# Nanobody variants against ArdR

The target was the antirestriction protein ArdR from Pasteurellaceae.

Target sequence: MHKESYIRKAKAWLDNNPELKGAGFVKFFNGKIYGWSRELNPAIVWKDKPGTIALGSDLSIFIAKGGNYFYGAEYWEEIDWDDIEQL

Starting nanobody, numbered sequentially along the chain: QVQLQESGGGLVQAGGSLRLSCAASRSLSSFSSMNWYRQPPGMQRELVATISKKGLTDYADSVKGRFTISRDRARNTVYLQMNSLKPEDTGVYYCNAQQRRGATLLAIEYWGQGTQVTVSS

Backbone model:
């Protein structure tokens, strides 16, 4: 998914969820928004699958890595937008 | 405590320009982003422009090509250059800063008090 598509989808989703607007992260899996978090807590990253993309309101982007689909991810890693265009 | 002070608002004719400033009481490097919001009369506050810590920018579709966000790190100031102003751009413009805290990357927001922009036809 292209950078501009992630940003556009997150904006549209937040317009329909205005109570969540502000500092936080919109979370994507397979290009679809499934959730939102105020923070990216390492202690509970296993609740997200590897390959989950978290887009921060500050235009930062993170990917959940490690583990597997069934047991969840092991850590969040900040990536560049150029890296996201290779997905 | 973080203080954000906006200035540069005012009355301007359609097609005109204004430059808003937001002075921060802390180094801009302490924030993950600086943002401009606006609240048109009778409407909800909306994001207008963002500049990230790394200098990546983004804009609302309604202002792309007309507005430019920039910063001066030495003066701890963020700007919004507004060109080709339209009556629809009328509203209170707020400076916003996001700061991340701790290992959980919790983002906390700080807000200025706002500056009025009025664009007459």
């Amino acid at each position: 998914m292209h950078k501009e598509s992630y940003i556009r989808k997150a904006k549209a989703w937040l317009d329909n969820n205005p109570e969540l607007k502000g500092a936080g992260f919109v979370k994507f899996f397979n290009g679809k928004i499934y959730g939102w978090s105020r923070e990216l807590n390492p202690a509970i990253v296993w609740k997200d699958k590897p390959g989950t993309i978290a887009l921060g309101s500050d235009l930062s982007i993170f990917i959940a890595k490690g583990g597997n689909y069934f047991y969840g991810a092991e850590y969040w890693e900040e990536i560049d937008w150029d890296d996201i265009e290779q997905l | 405590q973080v203080q954000l002070q906006e200035s540069g608002g005012g009355l301007v004719q359609a097609g005109g320009s204004l430059r808003l400033s937001c002075a921060a009481s802390r180094s801009l490097s302490s924030f993950s982003s600086m943002n401009w919001y606006r609240q048109p009369p009778g409407m909800q506050r909306e994001l207008v422009a963002t500049i990230s810590k790394k200098g990546l920018t983004d804009y609302a579709d309604s202002v792309k090509g007309r507005f430019t966000i920039s910063r001066d790190r030495a003066r701890n100031t963020v700007y919004l250059q507004m060109n080709s102003l339209k009556p629809e751009d009328t509203g209170v413009y707020y400076c916003n800063a996001q700061q991340r805290r701790g290992a959980t990357l919790l983002a906390i927001e700080y807000w200025g008090q706002g500056t009025q922009v009025t664009v007459s036809s």

All structures and effects on binding were computed predictions, and none was measured.

## Variant 1

Relative to the starting design, the first template, p.Thr50Asn+p.Ala103Ser weakened the predicted interaction. Thr50 in CDR2 had packed on target Leu59, while Ala103 in CDR3 had only grazed target Leu40 and Pro42. The variant could not be placed reliably on the target. Both edits added polarity beside nonpolar side chains, possibly a poor match.

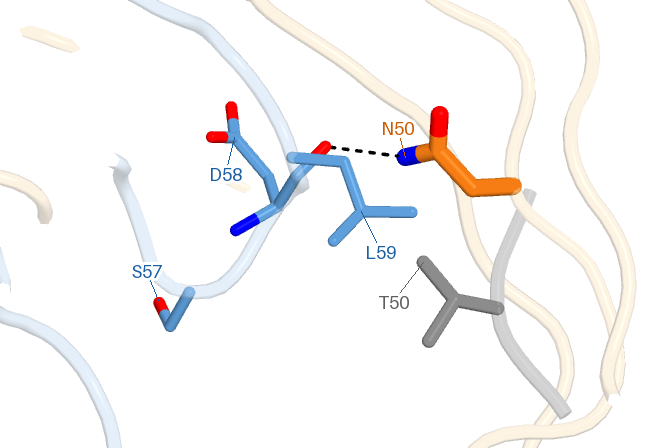
The p.Thr50Asn site with target Ser57, Asp58 and Leu59 (old side chain gray, new one orange, target residues blue). In every panel, a dashed line is a polar contact in that particular model; the text follows the consensus of the predictions, so the two can differ.

## Variant 2

The effect of p.Asp58Ile+p.Leu106Pro was to reduce predicted binding. The binder's Asp58, in CDR2, had formed a salt bridge with target Lys11 and rested on Leu59. Leu106 in CDR3 had lain against target Arg38 and Glu39. No dependable binding position emerged. Isoleucine could not pair with a charge, and proline may have distorted the loop.

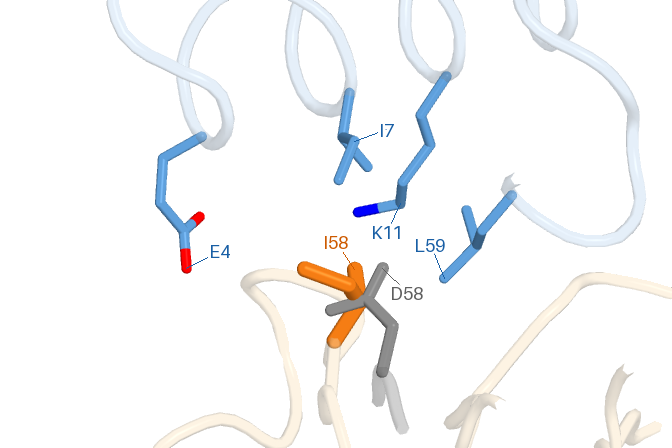
Binder edit p.Asp58Ile near target Ile7, Lys11 and Leu59.

## Variant 3

Logged for p.Asp58Asn+p.Arg100Ser against the template: predicted far worse. Arg100 in CDR3 had lain on target Phe25 and Phe62, salt-bridged target Asp58 and hydrogen-bonded to Ser60. The variant's placement was uncertain. Neutralizing both binder residues removed the charges behind two salt bridges, which plausibly explained the large drop.

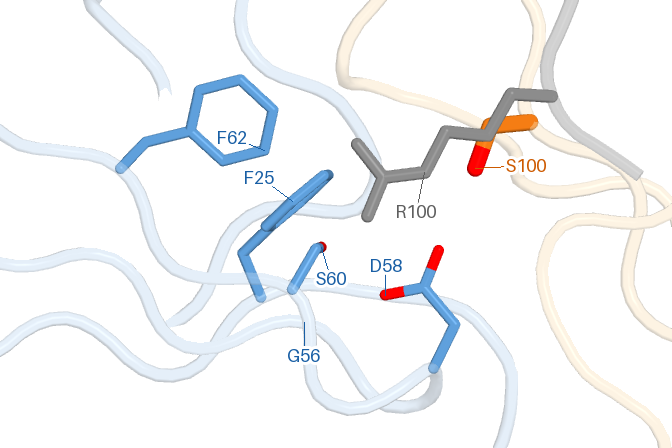
The p.Arg100Ser edit, overlaid on the template's pose, with target Phe25, Asp58, Ser60 and Phe62.

## Variant 4

The binder was altered by p.Ser33Phe+p.Leu56Tyr, and its modelled grip loosened. Ser33 in CDR1 had sat against target Asp58, and Leu56 in CDR2 had skimmed target Lys3, Leu59 and Trp81. The model settled on no trustworthy arrangement. An aromatic ring may have been too large for the space serine had filled.

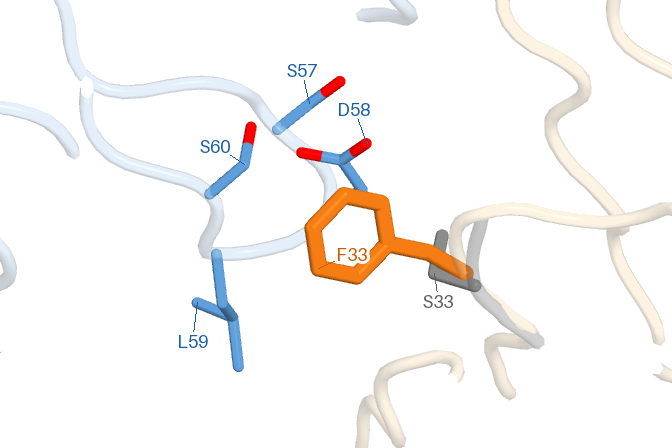
The p.Ser33Phe edit, overlaid on the template's pose, beside target Ser57, Asp58 and Leu59.

## Variant 5

With p.Gln98Arg+p.Leu106Ala, the design was expected to bind less well than the template. Gln98 in CDR3 had touched target Ala23 and hydrogen-bonded to Ser57. The new contacts could not be read with confidence. Arginine might have fitted poorly there, or alanine might have been too short to reach target Arg38 and Glu39.

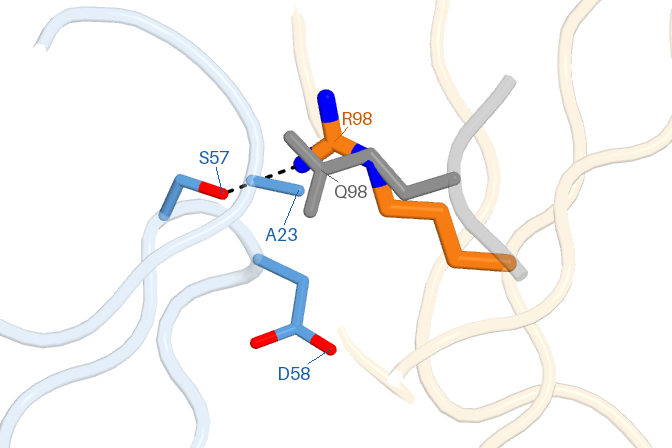
The p.Gln98Arg site with target Ala23, Ser57 and Asp58.

## Variant 6

Relative to the template, p.Lys54Asn+p.Arg100Thr made the predicted interaction much weaker. Lys54 in CDR2 had formed salt bridges with target Glu78 and Asp80. No reliable complex was obtained. Two long, positive side chains facing target acids had become short and neutral, so lost charge pairing was a likely cause.

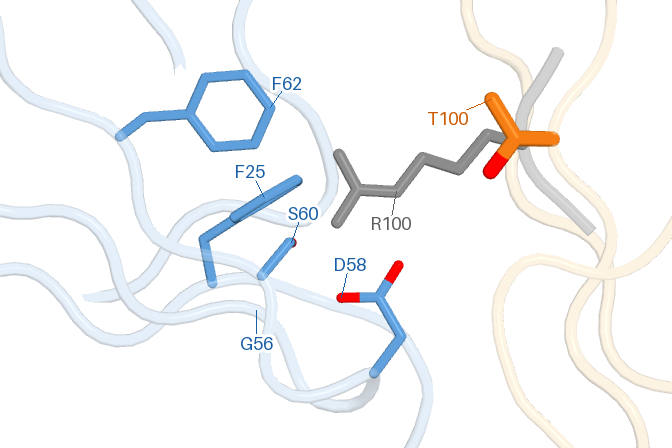
The p.Arg100Thr edit, overlaid on the template's pose, near target Phe25, Asp58, Ser60 and Phe62.

## Variant 7

What p.Arg100Trp+p.Leu105Ile did to computed binding was to reduce it sharply. Leu105 in CDR3 had nestled against target Leu40 and Phe62. The binding position was again unresolved. Tryptophan offered a ring for the target's phenylalanines but no charge for its Asp58, and isoleucine's earlier branching may have spoiled the neighboring fit.

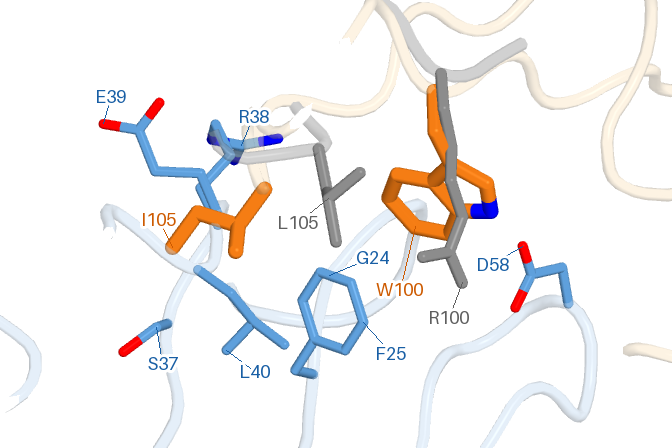
Edits p.Arg100Trp+p.Leu105Ile, overlaid on the template's pose, with target Phe25, Leu40 and Asp58.

## Variant 8

Logged for p.Leu56Asp+p.Leu105Trp against the template: predicted far worse. The model found no convincing placement. Tryptophan may have overfilled the hydrophobic site at target Leu40 and Phe62, while aspartate in CDR2 brought a charge close to target Leu59 and Trp81.

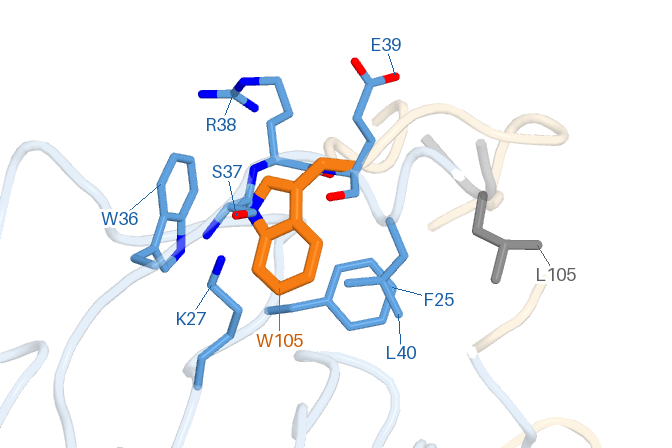
The p.Leu105Trp edit, overlaid on the template's pose, among target Phe25, Arg38, Glu39 and Leu40.

## Variant 9

The binder was altered by p.Ser33Ala+p.Leu106Arg, which tightened its predicted grip. Ala33 stayed against target Asp58, as serine had. Arg106 kept the packing on target Arg38, despite their like charges, but lost that on Glu39. The binder's Leu105 also reached target Phe25. That added hydrophobic contact may have helped, though neither edit could be credited alone. This variant became the template.

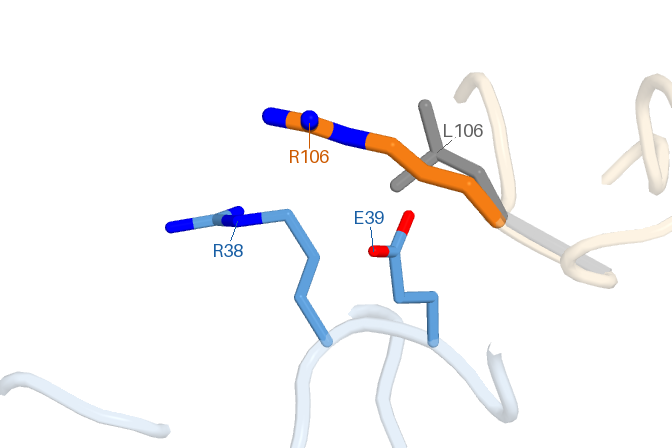
The p.Leu106Arg site with target Arg38 and Glu39.

## Variant 10

With p.Thr50Ile+p.Gln98Met, the design likely ranked above the template as a binder. Ile50 extended threonine's contact with target Leu59 to target Asp58. Met98 gave up the hydrogen bond to target Ser57 and packed on Ala23, Ser57 and Asp58. Broader nonpolar coverage seemed to outweigh two losses: binder Asp58 left target Leu59, and binder Leu105 left target Phe25. Both edits were carried forward.

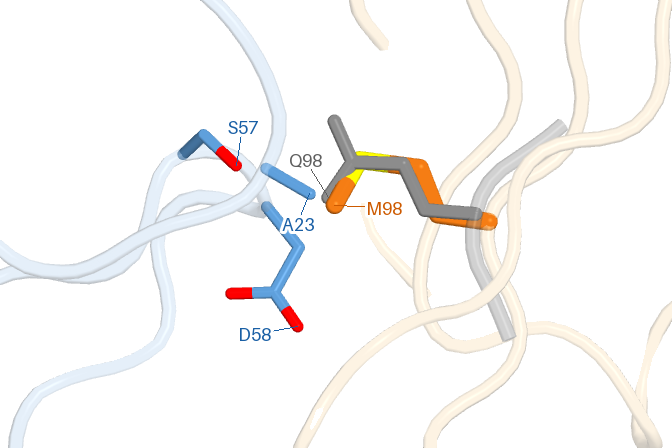
The p.Gln98Met site beside target Ala23, Ser57 and Asp58.

## Variant 11

Relative to the template, p.Ser52Arg+p.Ala107Trp greatly weakened the modelled interaction. Ser52 in CDR2 had just brushed target Asp58 and Leu59, and Ala107 in CDR3 had brushed target Ala23. No credible binding arrangement remained. These lightly touching positions may have had little room for such large replacements.

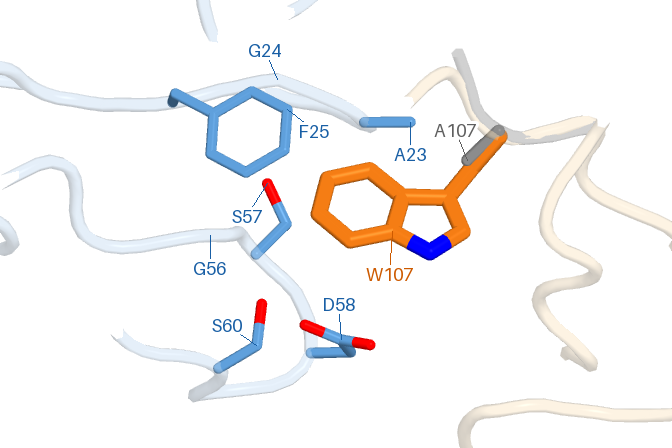
The p.Ala107Trp site near target Ala23, Phe25 and Ser57.

## Variant 12

The pair p.Leu56Asn+p.Arg101Asp did essentially nothing to predicted binding. Asn56 traded leucine's packing on target Trp81 for a hydrogen bond to target Lys3. Position 101 in CDR3 made no lasting contact with either charge. Binder Leu105 regained target Phe25, while Met98 lost target Ser57. Gains and losses may have cancelled, and the template stayed unchanged.

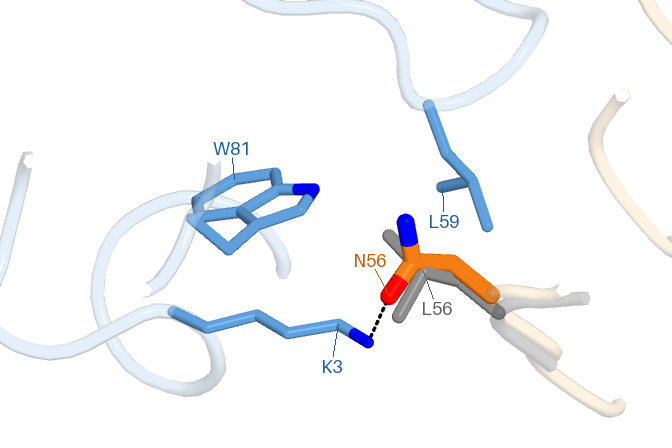
The p.Leu56Asn site with target Lys3, Leu59 and Trp81.

## Variant 13

Logged for p.Tyr59Arg+p.Arg100Lys against the template: predicted worse. Position 59 in CDR2 kept its backbone hydrogen bond to target Lys11. Lys100 preserved the salt bridge to target Asp58 and added packing on Phe25 and a hydrogen bond to Ser60. These contacts did not explain the decline, although Arg59 might have been repelled by the target lysine.

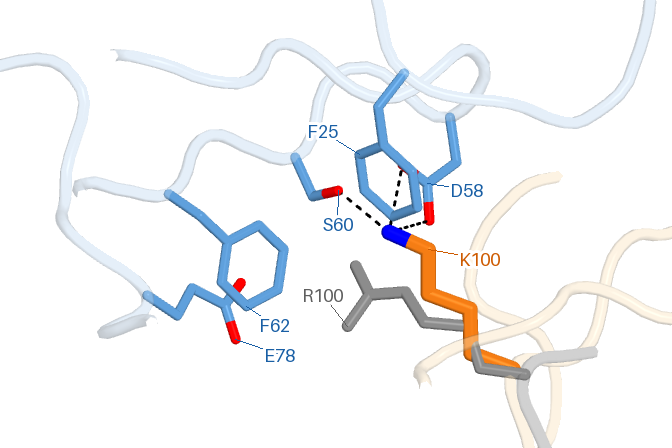
The p.Arg100Lys site with target Phe25, Asp58 and Ser60.

## Variant 14

The binder was altered by p.Lys54Tyr+p.Arg106Trp, loosening its computed grip. Tyr54 replaced the salt bridges to target Glu78 and Asp80 with a hydrogen bond to Glu78, which binder Lys53 now salt-bridged. Trp106 removed the like-charge pairing with target Arg38 and covered both Arg38 and Glu39. Losing Lys54's charge may have cost more than these gains returned.

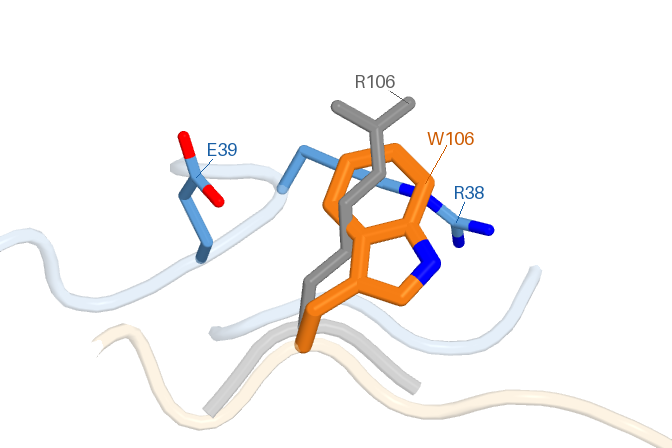
The p.Arg106Trp site beside target Arg38 and Glu39.

## Variant 15

With p.Arg101Asp+p.Glu109Leu, the design was expected to bind better than the template. Asp101 again made no stable contact. In CDR3, Glu109 had packed on target Ala23, whereas Leu109 only grazed Gly22. Binder Leu105 gained target Phe25, but Leu56 lost target Trp81, and Met98 lost target Ala23 and Ser57. The contacts offered no clear explanation. This variant became the template.

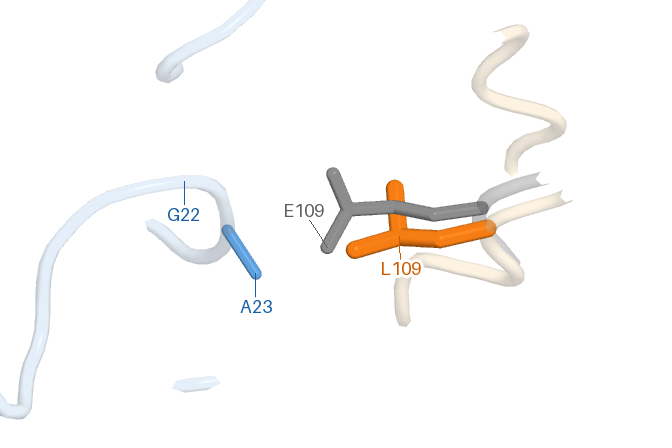
The p.Glu109Leu site with target Gly22 and Ala23.

## Variant 16

Relative to the template, p.Leu56Ile+p.Thr104Tyr weakened the predicted interaction. Ile56 packed on target Leu59 and Trp81, which leucine had merely skimmed. In CDR3, Tyr104 kept threonine's backbone hydrogen bond to target Leu40 and packing on Glu39 and Asn41, and also reached Pro42. Binder Arg106 gained packing and a salt bridge with target Glu39. However, Thr104's hydrogen bond to that glutamate disappeared, perhaps the more important change.

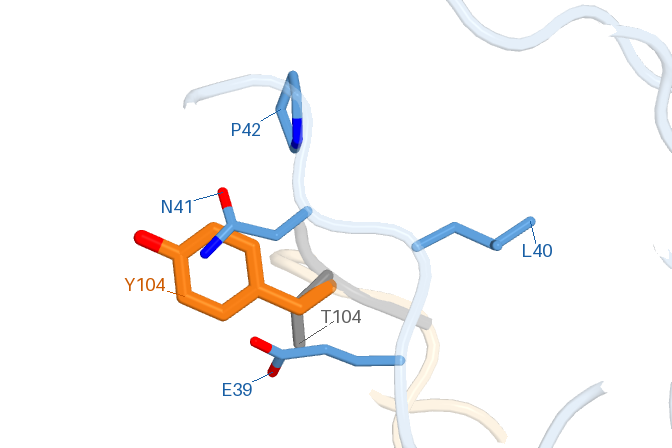
The p.Thr104Tyr site along target Glu39, Leu40, Asn41 and Pro42.

## Variant 17

The effect of p.Ser32Gly+p.Ser52Gln was a large reduction in modelled binding. Ser32 in CDR1 had hydrogen-bonded to and packed on target Asp58, which glycine hardly reached. Gln52 now rested on target Leu59, and binder Leu56 settled against target Leu59 and Trp81. The extra packing apparently could not offset the missing hydroxyl, a looser CDR1 or crowding at position 52.

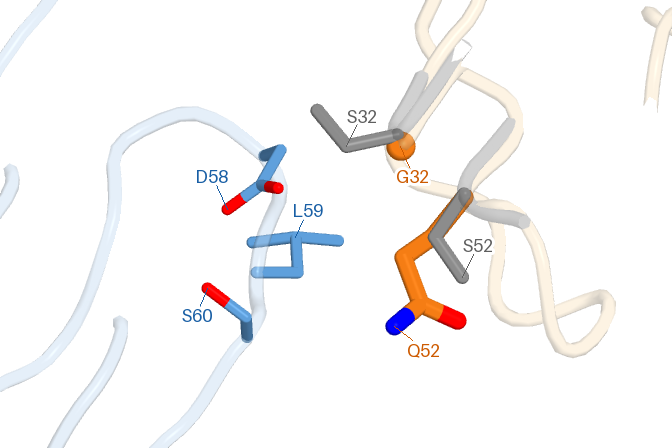
Edits p.Ser32Gly+p.Ser52Gln with target Asp58, Leu59 and Ser60.

## Variant 18

Logged for p.Ala33Leu+p.Thr57Leu against the template: predicted far worse. Leu33 still touched target Asp58, and position 57 in CDR2 remained in marginal contact with target Leu59. Binder Leu56 gained target Leu59, but Ile50 lost target Asp58. As with phenylalanine earlier, bulk at position 33 may have crowded the site, though the contacts changed little for so large a drop.

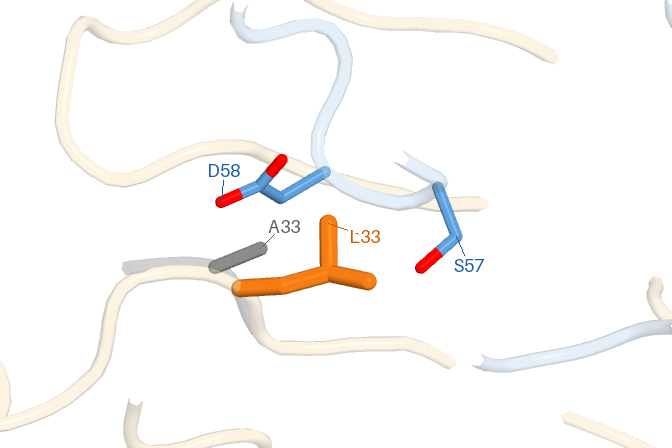
The p.Ala33Leu site beside target Ser57 and Asp58.

## Variant 19

The binder was altered by p.Thr104Gly+p.Leu105Thr, and its predicted grip loosened. Gly104 kept none of threonine's contacts, even the backbone bond to target Leu40. Where Leu105 had packed on target Phe25, Leu40 and Phe62, Thr105 only brushed Phe25, Arg38 and Glu39. This stretch of CDR3 had apparently lost both its hydrogen bonds and its hydrophobic anchor.

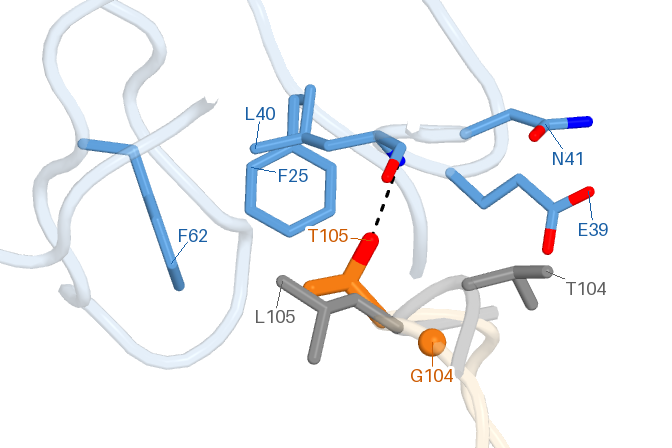
Edits p.Thr104Gly+p.Leu105Thr with target Phe25, Glu39, Leu40, Asn41 and Phe62.

## The best design and what ArdR favored

Variant 15 was the best overall, with a confidently modelled interface and far better predicted binding than the starting design. It carried p.Ser33Ala+p.Thr50Ile+p.Gln98Met+p.Arg101Asp+p.Leu106Arg+p.Glu109Leu.

Final sequence: QVQLQESGGGLVQAGGSLRLSCAASRSLSSFSAMNWYRQPPGMQRELVAIISKKGLTDYADSVKGRFTISRDRARNTVYLQMNSLKPEDTGVYYCNAMQRDGATLRAILYWGQGTQVTVSS

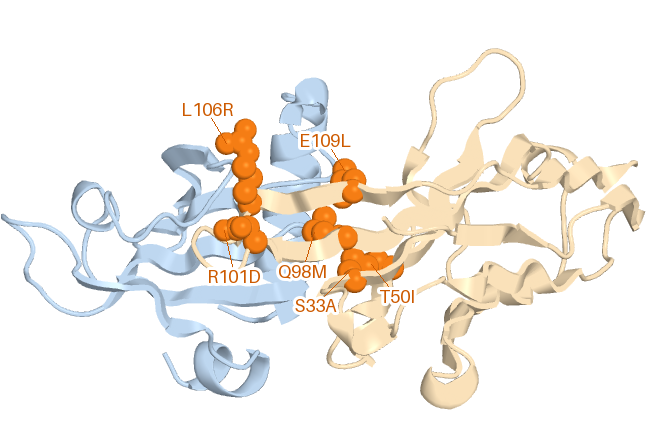
The final complex, with the target pale blue, the binder pale orange and side chains that differ from the start as orange spheres.

Because edits came in pairs, preferences at single positions remained inferences. The predictions favored surrounding target Asp58 with the binder's Ser32 as a hydrogen-bond donor, a small Ala33, nonpolar Ile50 and Met98, and Arg100 as a salt-bridge partner. They also favored matched charges in CDR2, with Lys54 facing target Glu78 and Asp80, and binder Asp58 facing the helical target residue Lys11.

In CDR3, the predictions favored Thr104 for hydrogen bonding to the target loop at Glu39 and Leu40, and a medium-sized hydrophobic Leu105 against target Phe25, Leu40 and Phe62. Arg106 was tolerated beside target Arg38, while the roles of Asp101 and Leu109 stayed unclear.

The predictions disfavored variants that removed those salt bridges, replaced Arg100 or Leu105 even conservatively, put glycine at binder positions 32 or 104, or added bulk at 33, 52 or 107. Extra packing did not reliably improve predicted binding, particularly when it came at the cost of an existing hydrogen bond or charge pair.